Reading a minibinder interface on an RDAC family protein

An arginine stands on a helix of this target, an RDAC family protein from Ruminococcus, offering both a positive charge and a long stem to rest against. The site runs from that helix, with its exposed isoleucines, to a strand bearing histidines and an aspartate.

Target sequence: MKALSIQEYIDLRDESREHFGVTLHLHDHCTSQYLSSDGQPFDDRYSAYLLDYFDSKKLSATISNDRTGVLILPKGL

Starting binder, 76 residues: FFFFLKEVEKRAGATKAKKIYDKMEEQYKKYGKPTLMFEDIVENNKEELINALKKGKDDAVIDYLVNTFRDSYLNQ

In silico complex, binder last:
């Protein structure tokens, strides 16, 4: 079971670029997904947005230590 | 992957199919032929990818394909 659909990824990518200036890149593996920036660290506002976004979808999200990516796992079906 | 591009040409148009083909050809020159892992991921997401192309989300689709292809050589 994958975390984000392609449509959800595209919607998040569009919102991130338009409202936060972050271009996300999806790295899709069948059992997990990773979204990365082009190397720019997530600021606090964007980090909060991401965590809230994934929480509202009931997905597990872990922001990397360098704040350049977020690991997405399915939680509770 | 060749089959996926034929479906794109048929369902989203030749212009978008060529755009994707050209971008992926750059990756083939850099790494090699599509891996089985890449082919499987694309096939599993084919309908969603084509639907996104019809909505004009070409950049997002191409970025996804390029990253997935690269990852299949570098990380798996």
């Amino acid at each position: 079971m994958k975390a984000l659909s392609i449509q959800e990824y595209i919607d998040l990518r569009d919102e991130s670029r338009e409202h936060f200036g972050v271009t996300l890149h999806l790295h899709d593996h069948c059992t997990s997904q990773y979204l990365s920036s082009d190397g720019q660290p997530f600021d606090d506002r964007y980090s909060a947005y991401l965590l809230d976004y994934f929480d509202s979808k009931k997905l597990s999200a872990t922001i990397s230590n360098d704040r350049t990516g977020v690991l997405i796992l399915p939680k509770g079906l | 992957f060749f089959f996926f591009l034929k479906e794109v040409e048929k369902r989203a148009g030749a212009t978008k199919a060529k755009k994707i083909y050209d971008k992926m050809e750059e990756q083939y020159k850099k790494y090699g032929k599509p891996t089985l892992m890449f082919e499987d991921i694309v096939e599993n997401n084919k309908e969603e990818l084509i639907n996104a192309l019809k909505k004009g989300k070409d950049d997002a689709v191409i970025d996804y394909l390029v990253n997935t292809f690269r990852d299949s050589y570098l990380n798996q």

Every structure and outcome here is a computed prediction, untested by experiment. Initially, binder helix 3 meets target K2, I6 and Q7, the following loop reaches I10 and D14, and helix 4 spans the target's helix and strand, including the arginine, R13. Mutations are always in the binder. Each trial modifies the reference, the best design so far, and is compared with it.

1. Q: What happens with D63->W and N67->V in helix 4? A: Predicted affinity holds about level, and the starting design remains the reference. D63 forms a salt bridge with target R13 and a hydrogen bond with H25; tryptophan only rests against H25. Valine extends position 67's contact from target H27 to H25, and binder A60 now touches R13. Added nonpolar contact may offset the lost polar bonds.

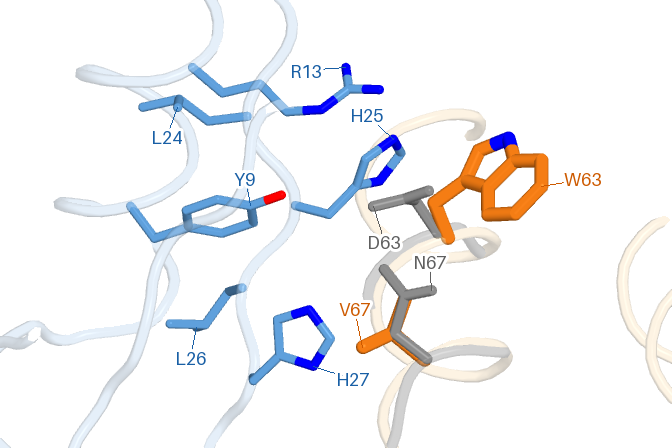
D63->W and N67->V near target R13, H25 and H27, with old side chains gray, new ones orange and target residues blue. In every panel, a dashed line is a polar contact in that particular model; the discussion ignores those that don't recur across predictions.

2. Q: How do D59->Q and A60->V, early in helix 4, fare? A: The pair underperforms in silico. D59 only grazes target R13, and glutamine finds no lasting partner. Valine reaches target Y9 and R13 as well as I10, but binder D63 loses its hold on H25. The extra bulk may nudge the helix out of place.

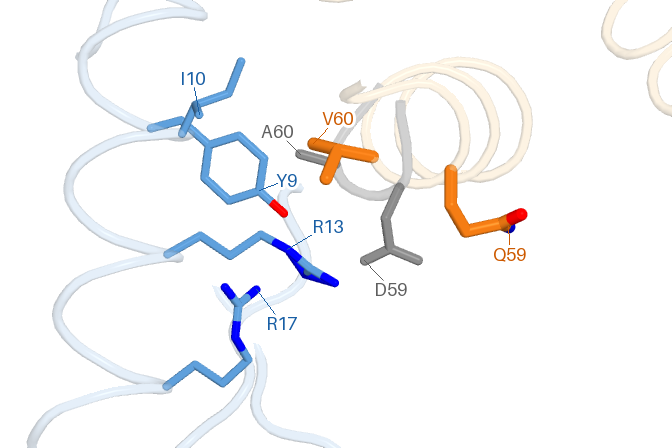
A60->V and D59->Q beside target Y9, I10 and R13.

3. Q: What if helix 3 swaps charges, with E48->K and K55->E? A: Predicted affinity falls steeply, and the binder can no longer be placed reliably. In the reference, E48 pairs with target K2 and hydrogen-bonds to the I6 backbone, while K55 bonds to Q7. Lysine at 48 could repel K2, though either reversal might be responsible.

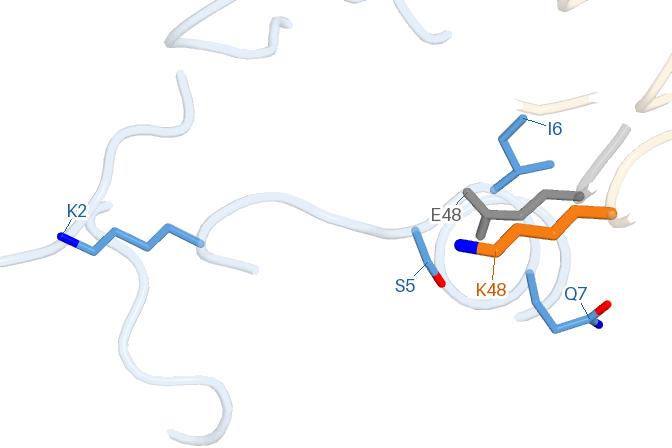
E48->K with target K2, S5, I6 and Q7.

4. Q: What follows from I41->K in helix 3 and N67->S in helix 4? A: The prediction hardly moves, so neither is kept. Lysine turns a glancing contact with target D28 into a hydrogen bond to its backbone. The small serine leaves target H27 and just brushes H25 and L26. Binder Y64 also loses D28, and L49 loses I6, so gains and losses may cancel.

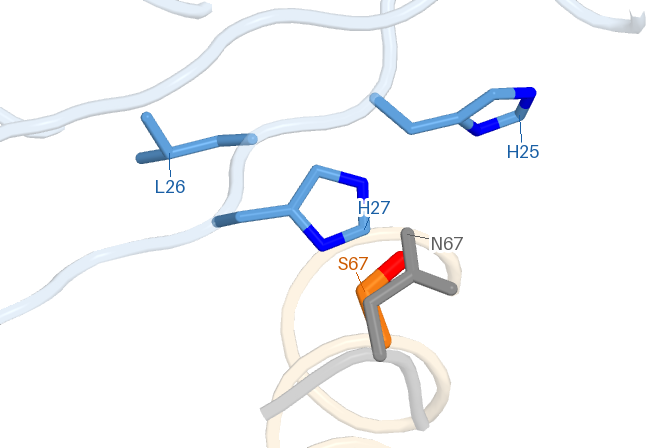
N67->S beside target H25, L26 and H27.

5. Q: How about Y64->Q with N67->D in helix 4? A: The predicted effect is strongly negative, with no dependable binding arrangement. Y64 normally lies against target I6, L26 and D28 and hydrogen-bonds to D28, while N67 touches H27. Glutamine probably cannot replace that broad ring, but the added negative charge at 67 may share the blame.

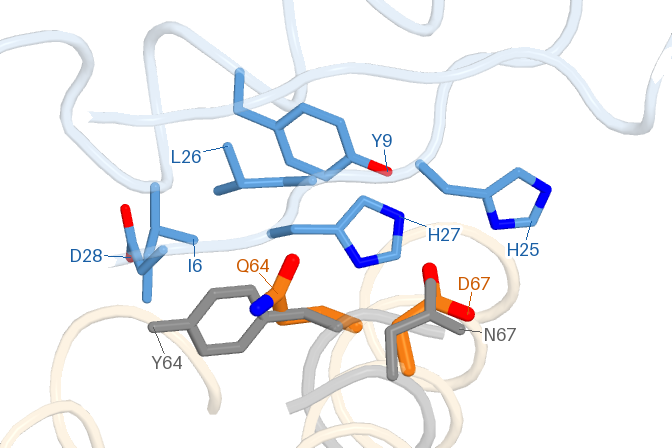
Y64->Q and N67->D with target I6, L26, H27 and D28.

6. Q: What do K57->F in the loop and D63->Q in helix 4 bring? A: The design comes out far behind in the prediction, its placement uncertain. Neither new residue can sustain the old salt bridges, from K57 to target D14 and from D63 to R13. Since trial 1 tolerates losing D63, the trouble may lie at 57 or in losing both charges together.

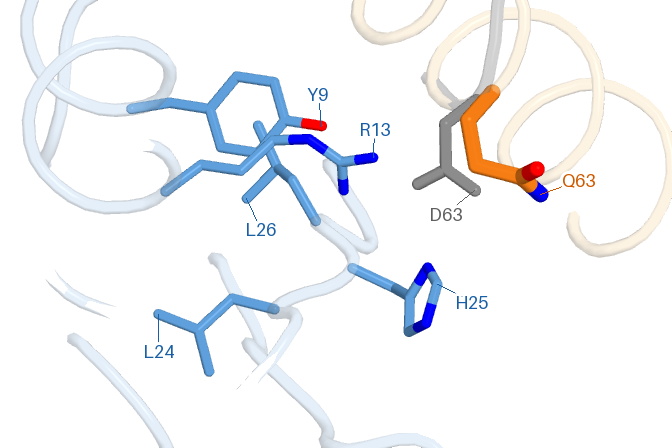
D63->Q, laid onto the reference pose, near target Y9, R13 and H25.

7. Q: Where do N67->V and T68->N in helix 4 lead? A: Predicted affinity rises, and this becomes the reference. Valine covers target H25 as well as H27. T68 has no regular partner, whereas asparagine hydrogen-bonds to the target backbone at L26 and D28, as an amide can along an exposed strand edge. Binder Y64 adds contact with Y9, and D71 settles against H27. Both mutations plausibly help, but neither is tested alone.

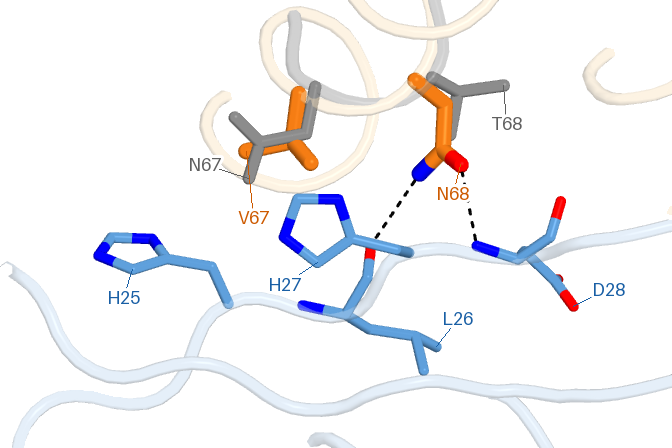
N67->V and T68->N along target H25, L26, H27 and D28.

8. Q: What comes of P34->A in a loop and I41->L in helix 3? A: The predicted effect is neutral, and the reference stands. Position 34 has no persistent target contact either way. Leucine leans more fully on target D28 than isoleucine does, but a hydrocarbon probably gains little beside a charged residue.

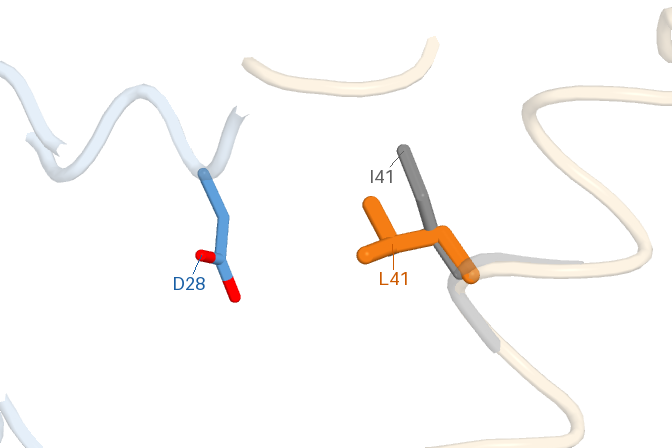
I41->L next to target D28.

9. Q: And N45->L in helix 3 with D71->N in helix 4? A: The design roughly ties in silico and is set aside. Leucine keeps contact with target I6 but cannot hydrogen-bond to K2. Asparagine retains the bond to target H27 with less surrounding contact, suggesting that charge is dispensable at 71. The backbone of binder A60 also gains a bond to Y9.

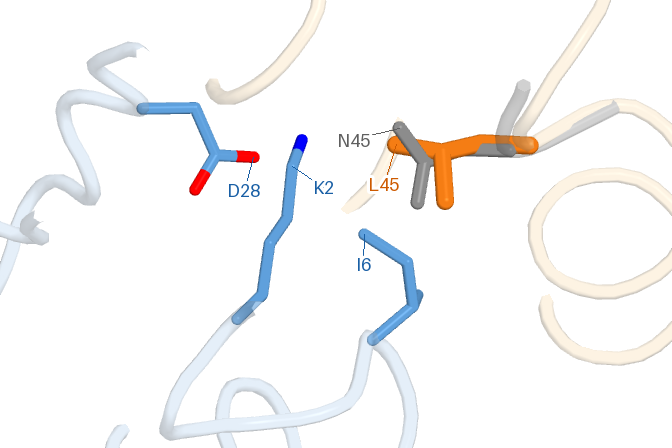
N45->L with target K2, I6 and D28.

10. Q: What is the effect of K57->V in the loop and A60->E in helix 4? A: Predicted affinity falls. Valine still touches target I10 but gives up the D14 salt bridge. Glutamate adds contact with target R13, yet brings negative charge close to D14. Trading attraction for repulsion there likely outweighs a new hydrogen bond from binder D63 to Y9.

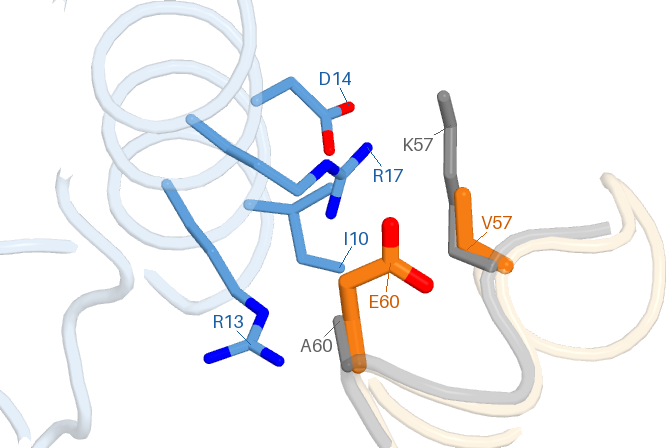
A60->E and K57->V facing target I10, R13 and D14.

11. Q: How does I41->K do alongside Y64->W? A: Predicted affinity is essentially unchanged, and neither carries forward. Lysine again bonds to the target D28 backbone, and binder D63 bonds to Y9. Tryptophan keeps target I6, L26 and the hydrogen bond to D28, though it no longer nestles against Y9 or D28. Another aromatic hydrogen-bond donor therefore seems acceptable at 64.

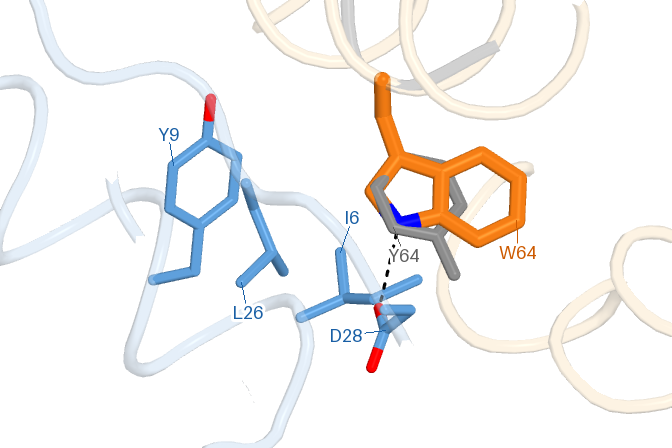
Y64->W among target I6, Y9, L26 and D28.

12. Q: What about E48->V with D63->H? A: This pair comes out behind in the prediction. Valine touches target I6 but forfeits the backbone bond and the K2 salt bridge. Histidine stays against target R13 and H25, but trades the R13 salt bridge for a hydrogen bond and drops the H25 bond. Binder N45, K55 and Y64 also lose contacts, suggesting a general loosening.

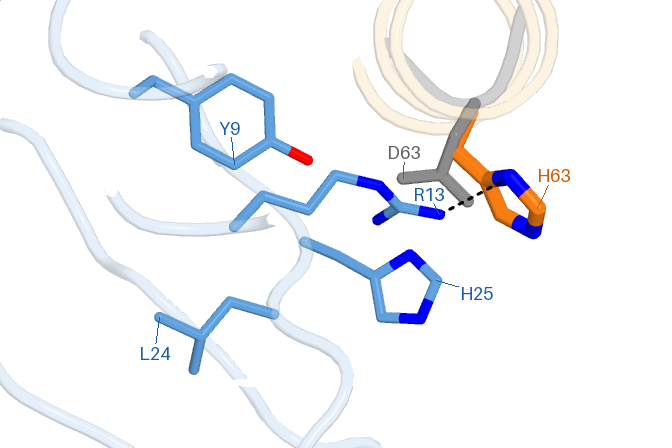
D63->H near target Y9, R13 and H25.

13. Q: What happens with F1->M at the N-terminus and Q27->L in helix 2? A: The design outperforms by a wide margin in silico and becomes the reference. Neither position holds a steady contact with the target, before or after. Binder D63 gains a hydrogen bond to Y9, but that also appears in trials 10 and 11 without improvement. The contacts do not explain this result; a better-stabilized binder fold is one possibility.

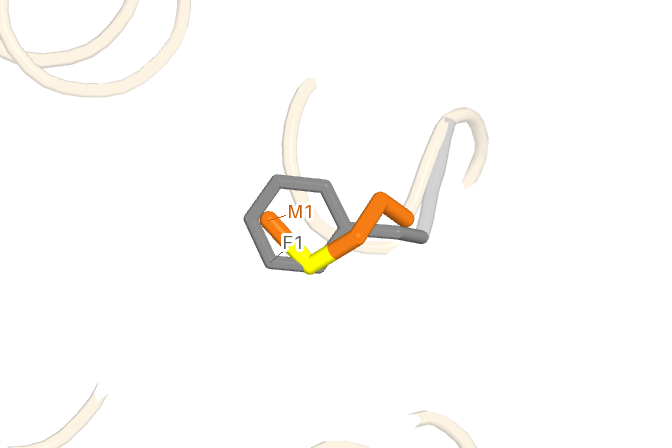
F1->M, with no target residue close enough to be drawn.

14. Q: How do E48->H and V67->Y compare? A: The predicted effect is negative. In this reference E48 no longer pairs with target K2 but still bonds to the I6 backbone; histidine merely touches I6. Tyrosine keeps target H25 and H27 and reaches D38 with a hydrogen bond, while binder A60 adds R13. These additions may not repay the lost backbone bond.

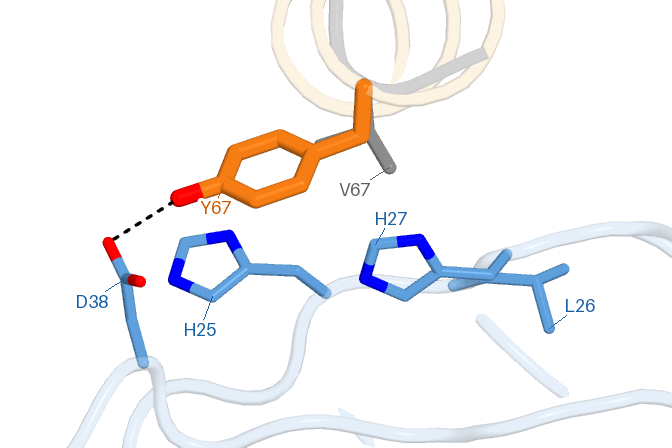
V67->Y with target H25, H27 and D38.

15. Q: What results from A60->M and V67->T in helix 4? A: The variant underperforms in silico. Methionine spreads from target I10 onto R13 and D14, while the more polar threonine keeps H27 but loses H25. Every larger residue tried at 60 adds contacts in a design that falls behind, hinting at crowding, though each comes with another mutation.

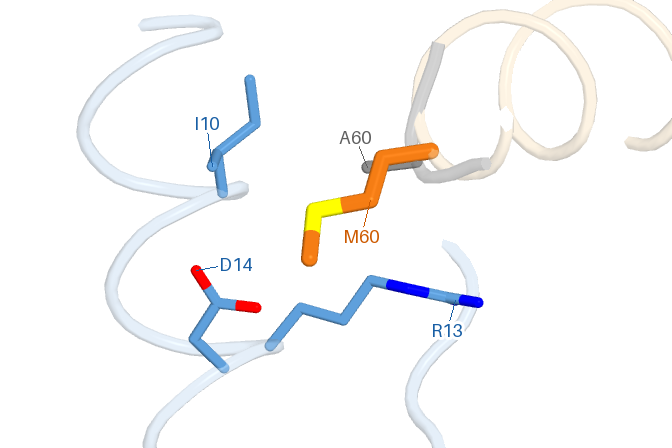
A60->M against target I10, R13 and D14.

16. Q: What do K55->Y in helix 3 and D63->A in helix 4 do? A: Predicted affinity drops. Tyrosine loses lysine's hydrogen bond to target Q7 and finds no stable substitute. Alanine only skims target R13 and H25, without the salt bridge or the bonds to Y9 and H25. Either loss could account for the decline.

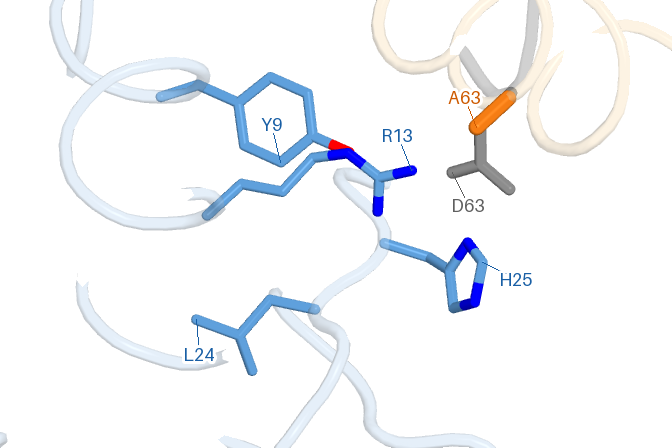
D63->A near target Y9, R13 and H25.

The best design is that of trial 13, carrying F1->M, Q27->L, N67->V and T68->N. It comes out far ahead of the start in the prediction, with a confidently modelled interface.

Final sequence: MFFFLKEVEKRAGATKAKKIYDKMEELYKKYGKPTLMFEDIVENNKEELINALKKGKDDAVIDYLVVNFRDSYLNQ

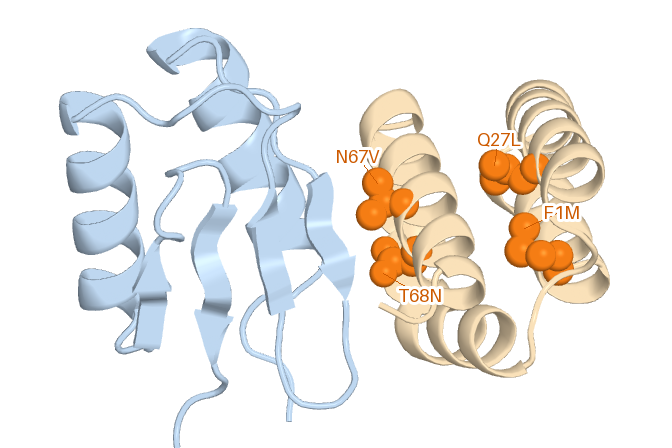
The whole final complex, target pale blue and binder pale orange, with side chains that differ from the start as orange spheres.

What does this target want? With the caution that mutations are tested in pairs, the predictions favor an aromatic hydrogen-bond donor at binder 64, spanning target I6, Y9, L26 and D28. Along the strand they favor valine at 67 against H25 and H27, asparagine at 68 for the backbone, and a hydrogen-bonding residue at 71 for H27. On the target helix they favor complementary charges, binder K57 for D14 and D63 for R13, with a small alanine at 60 over I10. Binder N45, E48 and L49 surround target I6, with E48 bonding to its backbone, and K55 serves Q7. Away from the interface, the predictions favor binder M1 and L27 together.

They weigh against enlarging position 60, placing negative charge near target D14, reversing the charges at 48 and 55, removing both salt bridges to the target helix, and pairing a nonaromatic 64 with an acidic 67. More contacts alone do not ensure higher predicted affinity.